Interviewer: The target is the UPF0122 protein DWX20_04690 from Erysipelotrichaceae: MQSKLYYNSLLDFYEKLLTQKQQEICNFYFRDDLSLQEISELVSTSRAAIHDTIKRCRIELDSYEEKLCMHASYTKRCKLYDKIRKVGSAKVVKLIDQCLDTEID

The starting binder is a nanobody, numbered sequentially along its chain: EVQLVESGGGLVQAGGSLGLSCSASGLSSNKYAAGWYRQAPGKQREFVARIDSEGRTAYADTVKGRFTISRDNAKNTVYLQMNSLKPEDTAVYYCSSYAKFLGSYWGQGTLVTVSS

In silico complex, binder last:
């Protein structure tokens, strides 16, 4: 079972591949940590429908990560960036920081 | 590092108004979503309002029409204007933020007390 924090991380890469309705519900659930009851009140949709939407979103996010590996690859690159920062010259460190900036945009 | 600092809390009479501010540092001004939550003594923290990076807002039903969330990107500050205050609005109000790849952050809270 993957944590809410993990799926929050997948949303950073893949949320735009979800519908706007899915994005809204996933933001409340994974990022804002609201309960199904709280979400159902905010969007005027049954708890069962919210649960279904979250379940479907998890499956889709897992499928995207299985095929594209953007989160796993980013995690590996960040570890290498950290290692380079510790041994690199100031000029090299500036270039690594620029690389990281391109990943965030 | 990311820091969120709330201000503007205080004592106000029922029916009055109060404006809260949340000053953000360590975040690029238009690349985060921000929100307000509140927690009354003995109660669970509850959602009040959110404003995303594109300016879209959402409100809890209990505050719709009375509270307005807004942002000033030049000052990197998020505001909560609270009008028509009720004793039920008494709580510690927390500012929150979310930015992609940085995650979520929370302020220390500011106390709002609404007296009858």
């Amino acid at each position: 079972m993957q944590s809410k924090l993990y799926y929050n991380s997948l949303l950073d890469f893949y949320e735009k591949l979800l519908t706007q309705k899915q994005q809204e519900i996933c933001n409340f659930y994974f990022r804002d940590d609201l309960s199904l009851q709280e979400i159902s009140e905010l969007v005027s949709t049954s708890r069962a429908a919210i649960h279904d939407t979250i379940k479907r979103c998890r499956i889709e996010l897992d499928s995207y990560e299985e095929k594209l590996c953007m989160h796993a690859s980013y995690t590996k690159r960040c570890k290498l960036y950290d290692k380079i920062r510790k041994v690199g010259s100031a000029k090299v460190v500036k270039l690594i920081d620029q690389c990281l900036d391109t990943e965030i945009d | 590092e990311v820091q969120l600092v709330e201000s503007g809390g205080g004592l106000v009479q029922a029916g009055g108004s109060l404006g809260l501010s949340c000053s953000a540092s360590g975040l690029s001004s238009n690349k985060y979503a921000a929100g307000w939550y509140r927690q009354a003594p003995g109660k669970q923290r509850e959602f009040v309002a959110r404003i995303d990076s594109e300016g879209r807002t959402a409100y809890a039903d209990t505050v719709k029409g009375r509270f307005t969330i807004s942002r000033d990107n030049a000052k990197n500050t998020v505001y909560l204007q609270m009008n028509s205050l009720k004793p039920e609005d008494t709580a510690v109000y927390y500012c929150s933020s979310y930015a992609k790849f940085l995650g979520s952050y929370w302020g220390q809270g500011t106390l709002v007390t609404v007296s009858s």

Where do they meet?

Designer: On a mostly helical, acid-rich surface. The binder's framework Phe47 and CDR2 Ala58 rest on target Phe28, while Tyr37 and Arg50 engage target Asp32. CDR3 gathers around target Asp12. Structures and outcomes alike are computed, with every binding verdict drawn from a predicted interface rather than a measurement.

Interviewer: Mutations are all in the binder. What does Arg50 to Tyr in CDR2 do?

Designer: It is predicted to bind worse. Arginine packs on target Phe28 and forms a salt bridge with Asp32. Tyrosine cannot supply that charge, and no reliable pose emerges.

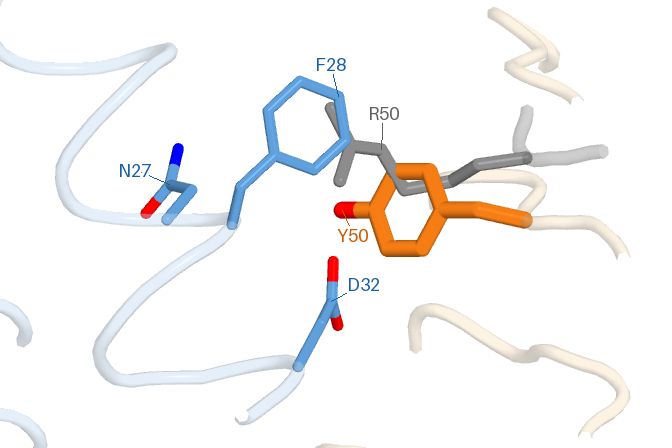
Arg50 to Tyr by target Phe28 and Asp32, with the old side chain gray, the new orange and target residues blue. Each close-up shows one of several predicted models, with close polar atoms joined by dashes; only those that persist from model to model count as bonds in the text.

Interviewer: And Arg50 to Lys, with Tyr98 to Asn, Phe101 to Ser and Ser104 to Lys in CDR3?

Designer: Predicted affinity is about unchanged. Lys50 keeps the salt bridge. Ser101 gives up phenylalanine's packing on target Asp12, Phe13, Tyr74 and Ile104, and Tyr37 loses its hydrogen bond. Asn98 leaves Asp12, but it and Lys104 hydrogen-bond to target Arg31 and Asp32, perhaps compensating. We keep the starting design.

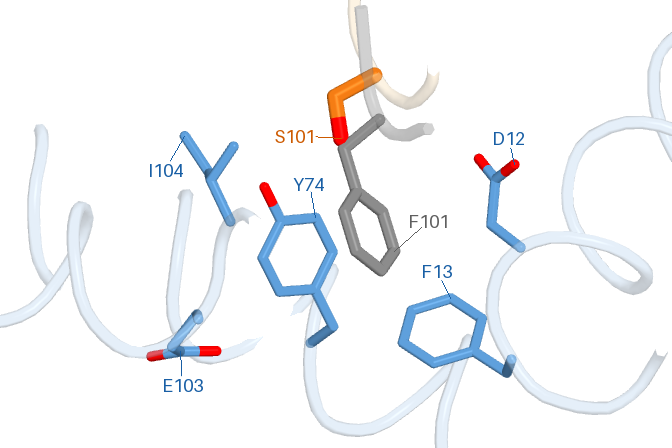
Phe101 to Ser near target Asp12, Phe13, Tyr74 and Ile104.

Interviewer: What about Glu54 to Tyr, Lys100 to Thr, Phe101 to Asn and Ser104 to Gly?

Designer: This candidate is predicted to bind far worse and has no dependable pose. Glu54 and Ser104 have little target contact, so the likelier costs are Lys100's salt bridge with target Glu15 and Phe101's packing.

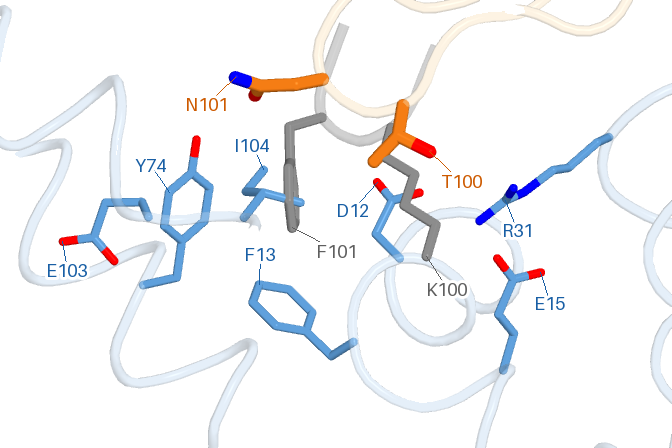
Phe101 to Asn and Lys100 to Thr near target Asp12, Phe13 and Glu15.

Interviewer: Arg50 to Met, Ala58 to Trp, Tyr59 to Arg and Phe101 to Asp?

Designer: Together they are expected to reduce affinity sharply, and the placement is uncertain. Methionine cannot pair with target Asp32, tryptophan may crowd Phe28, and aspartate brings negative charge toward Asp12. Their effects cannot be separated.

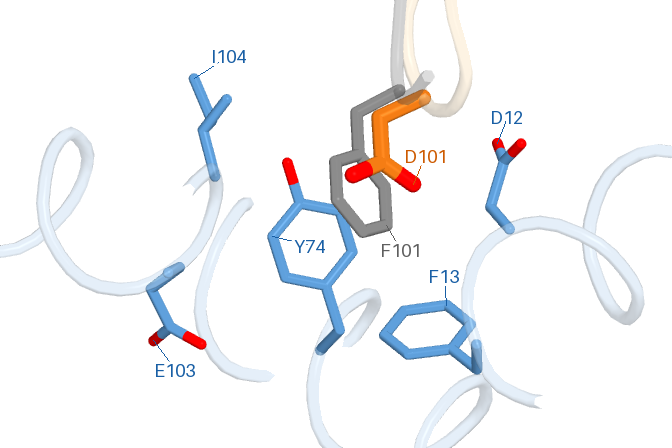
Phe101 to Asp, laid onto the earlier pose, near target Asp12 and Phe13.

Interviewer: How does Tyr98 to Phe fare?

Designer: It is expected to enhance affinity and becomes the best design so far. Without the hydroxyl, hydrogen bonds to target Asp12 and Arg31 go, though the ring still packs on Arg31. Tyr37 loses its bond too, while framework Arg45 gains a salt bridge with target Asp33. That gain may outweigh the losses, even with binder Asp61 now near the like-charged target Glu41.

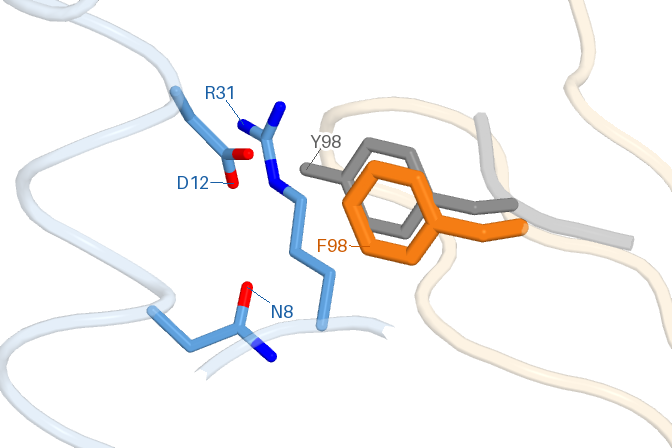
Tyr98 to Phe beside target Asn8, Asp12 and Arg31.

Interviewer: On that design, Phe101 to Ile?

Designer: The candidate is predicted to bind much worse, with no convincing pose. Isoleucine is hydrophobic too, but shorter and branched, and may not span target Phe13, Tyr74 and Ile104 as the ring does.

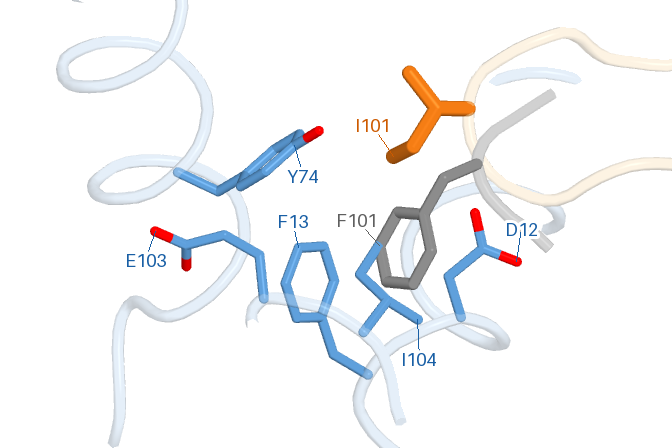
Phe101 to Ile near target Phe13, Tyr74 and Ile104.

Interviewer: Ala33 to Ser, in CDR1?

Designer: It is expected to reduce affinity greatly. The pose becomes unreliable, yet alanine has no steady target contact, so contacts don't explain this.

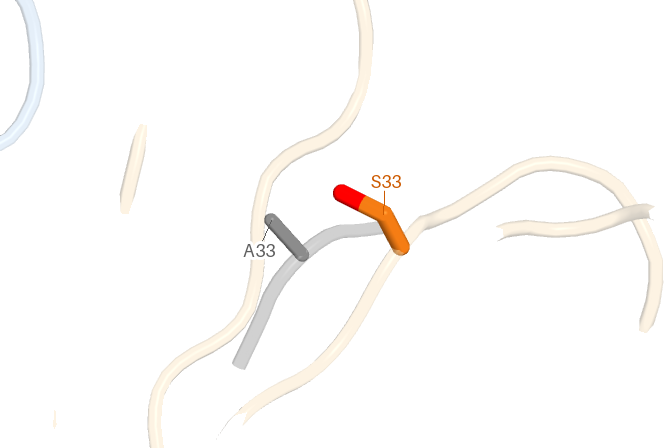
Ala33 to Ser, with no target residue close enough to draw.

Interviewer: What happens with Arg50 to Leu?

Designer: Much worse binding is predicted, with no settled pose. Leucine could pack on target Phe28 but cannot bridge to Asp32, which may matter in this design.

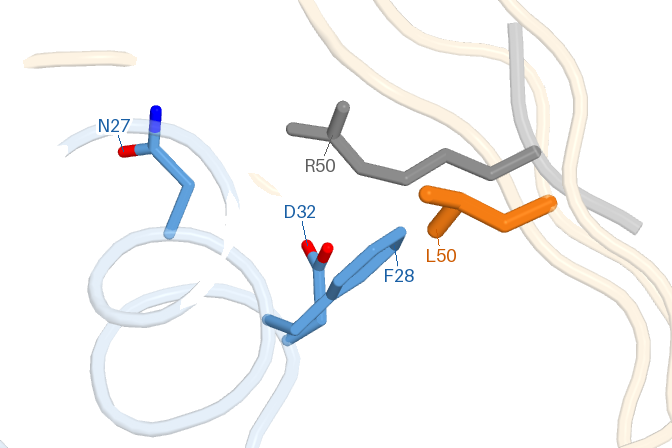
Arg50 to Leu by target Asn27, Phe28 and Asp32.

Interviewer: And Ser104 to Tyr?

Designer: That is predicted to bind worse. Serine only grazes target Arg31. A bulky ring may fit poorly there, though the pose is too uncertain to tell.

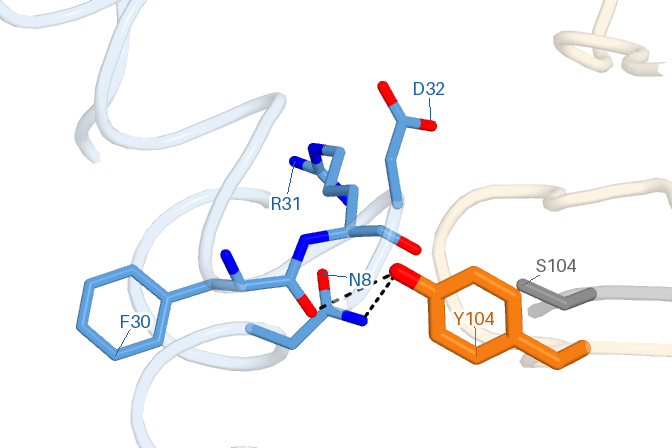
Ser104 to Tyr near target Asn8, Phe30, Arg31 and Asp32.

Interviewer: Lys31 to His, in CDR1?

Designer: Expected affinity falls, and no clear pose forms. Lys31 pairs with target Asp105 in the starting design but only brushes it now. Histidine is mostly neutral, so it may lose some attraction to this acidic surface.

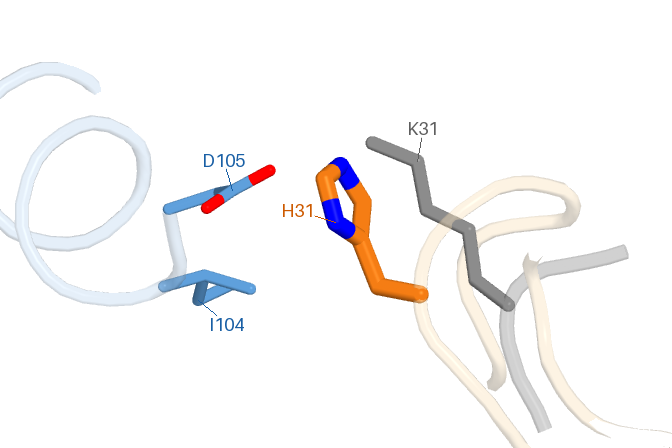
Lys31 to His near target Ile104 and Asp105.

Interviewer: What about Arg50 to Ala?

Designer: It is predicted to bind far worse, without a trustworthy pose. A methyl group presumably replaces neither the salt bridge to target Asp32 nor the packing on Phe28.

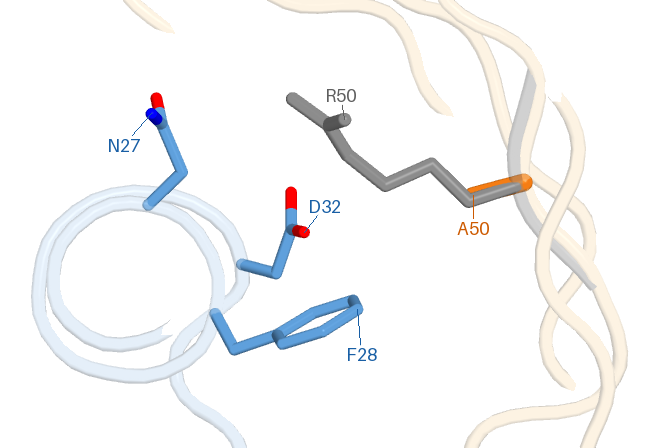
Arg50 to Ala, laid onto the earlier pose, by target Phe28 and Asp32.

Interviewer: Arg50 to Leu, Phe98 to Tyr and Phe101 to Lys together?

Designer: This candidate is predicted to bind better, making it the best design so far. Leu50 packs on target Phe28 and Asp32 without a salt bridge. Tyr98 regains its hydrogen bond to Asp12 and packs on Asn8 as well as Arg31. Lys101 keeps the backbone bond to Asp12, lies against Phe13 and Tyr74, and adds a hydrogen bond to Glu103's backbone. Binder Phe47 also reaches target Glu38. Leu50 alone is unfavorable, so its companions apparently change what that position needs.

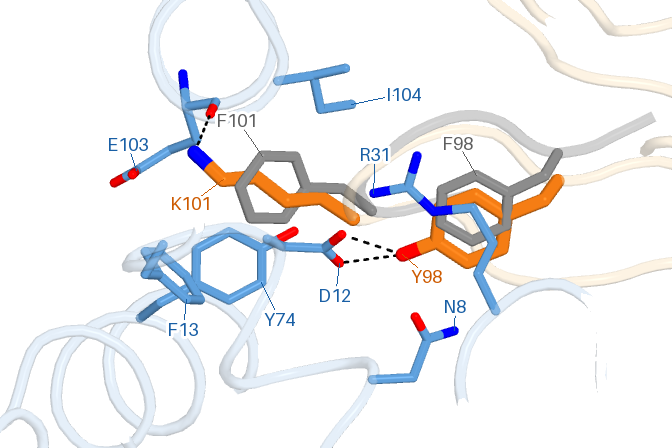
Phe101 to Lys and Phe98 to Tyr among target Asp12, Phe13, Arg31 and Glu103.

Interviewer: And Ala33 to Ser on this background?

Designer: Here it is expected to enhance affinity, and we carry it forward. Neither residue touches the target steadily, so the reversal is unexplained. A mutation's outcome can depend on the design around it.

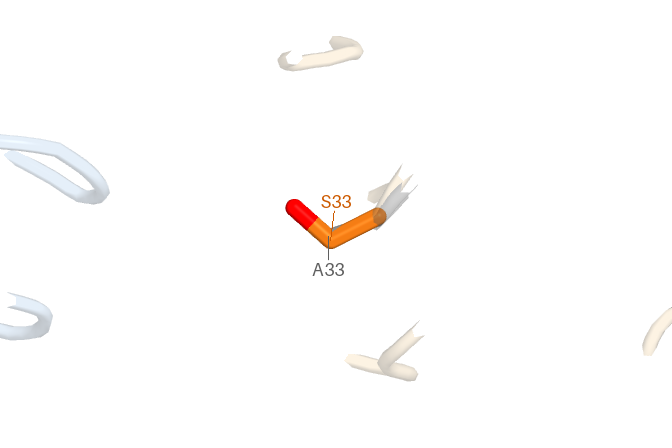
Ala33 to Ser, with no target residue within drawing range.

Interviewer: Leu50 to Phe?

Designer: A steep drop in affinity is predicted, with no firm pose. Leucine nestles against target Phe28, Asp32 and Leu34, where a rigid ring may not fit. That would agree with the tyrosine result.

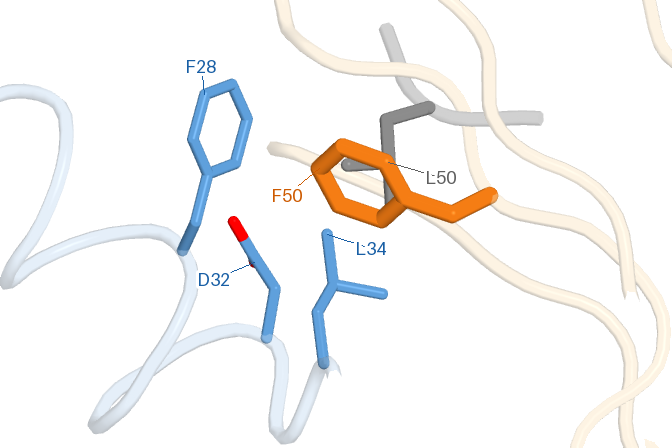
Leu50 to Phe by target Phe28, Asp32 and Leu34.

Interviewer: Arg56 to Ser, in CDR2?

Designer: It is predicted to bind about equally well. Neither side chain makes steady contact, and the best design so far stands.

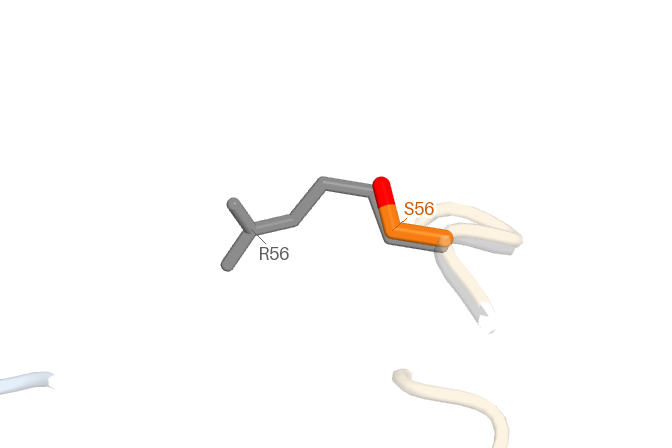
Arg56 to Ser, with no target residue near enough to show.

Interviewer: Tyr98 to Leu, Lys100 to Thr, Lys101 to Met and Leu102 to Met?

Designer: These are expected to reduce affinity heavily, leaving the pose unresolved. They remove the groups that bond to target Asp12, Glu15 and Glu103, including positive charges that probably suit this patch.

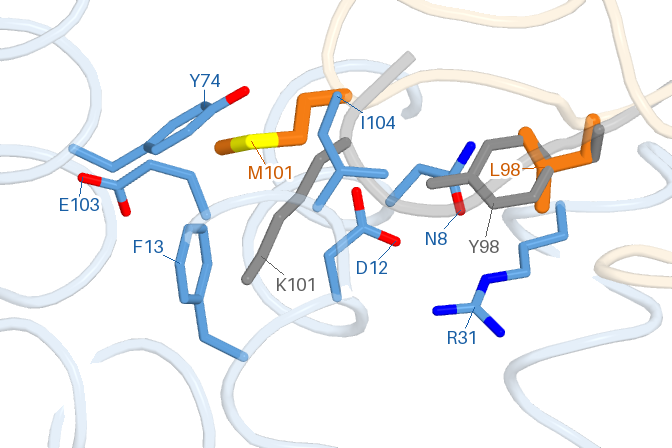
Lys101 to Met and Tyr98 to Leu, laid onto the earlier pose, near target Asp12, Arg31 and Glu103.

Interviewer: Leu50 to Tyr, Tyr59 to Val, Tyr98 to Arg and Lys101 to Arg?

Designer: The candidate is predicted to bind far worse and lacks a credible pose. It puts a ring back at position 50, and Arg98 could repel target Arg31. We can't say whether Arg101 alone would serve.

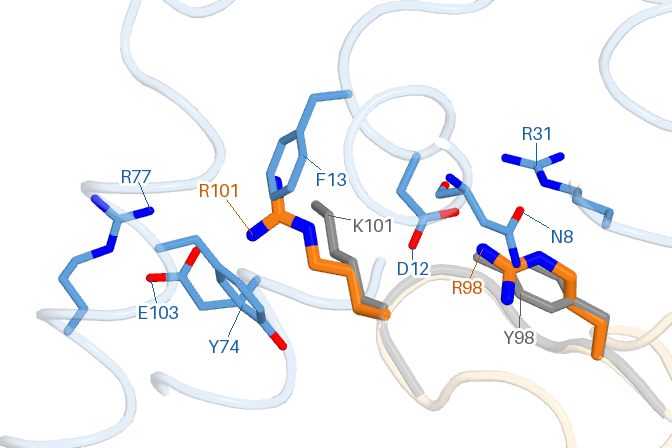
Lys101 to Arg and Tyr98 to Arg, laid onto the earlier pose, near target Asp12, Arg31 and Glu103.

Interviewer: Lys101 to Asn by itself?

Designer: Expected affinity drops sharply, and the pose is doubtful. Short, neutral asparagine probably cannot both lie along target Phe13 and Tyr74 and reach Glu103's backbone, as lysine does.

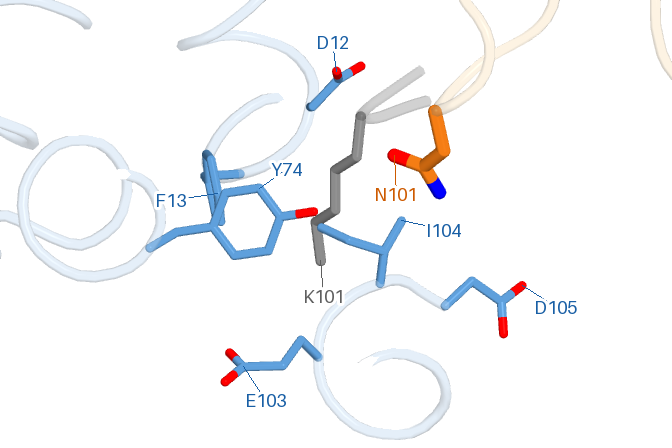
Lys101 to Asn near target Phe13, Tyr74 and Glu103.

Interviewer: Ser33 to Arg, Arg56 to Ser, Tyr59 to Arg and Leu102 to Arg?

Designer: This combination is predicted to bind better, and we keep it. Where serine makes no steady contact, Arg33 packs on target Asn27 and Arg31 and forms a salt bridge with Asp32, restoring the pairing Arg50 once provided. Binder Tyr37 also gains packing on target Leu34. Ser56, Arg59 and Arg102 make little or no contact, so Arg33 is the likeliest contributor, though it isn't isolated.

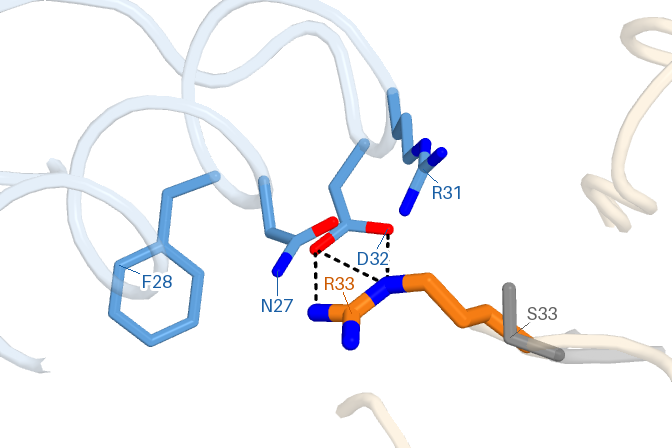
Ser33 to Arg by target Asn27, Phe28, Arg31 and Asp32.

Interviewer: Which design is best overall?

Designer: That one, which has a confidently modelled interface and is predicted to bind far better than the start: EVQLVESGGGLVQAGGSLGLSCSASGLSSNKYRAGWYRQAPGKQREFVALIDSEGSTARADTVKGRFTISRDNAKNTVYLQMNSLKPEDTAVYYCSSYAKKRGSYWGQGTLVTVSS

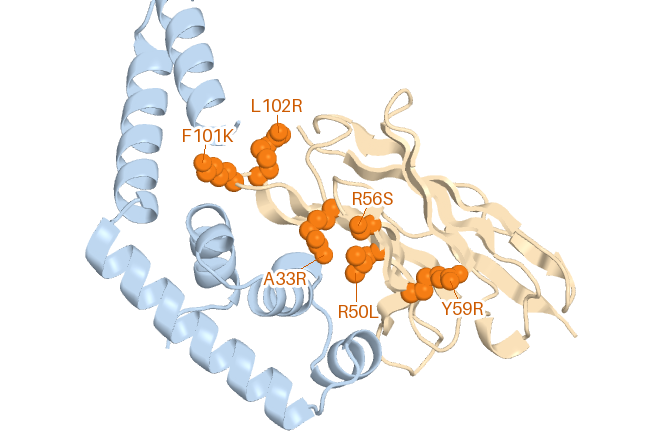
The final complex, with the target pale blue, the binder pale orange and side chains that differ from the start as orange spheres.

Interviewer: So what does this target want from a binder?

Designer: The predictions favor positive side chains facing its acids: binder Arg33 at Asp32, Arg45 at Asp33 and Lys100 at Glu15. They favor nonpolar packing from Phe47, Leu50 and Ala58 across target Phe28, Leu34 and Leu42. In CDR3, they favor an aromatic at 98 against target Arg31, and at 101 a lysine or phenylalanine that reaches over Phe13 while its backbone bonds to Asp12.

They disfavor aromatic rings or alanine at 50, isoleucine or asparagine at 101, tyrosine at 104, histidine at 31, and stripping CDR3 of its positive charges. Leucine at 50 and serine at 33 depend on the rest of the design, so judge them in context.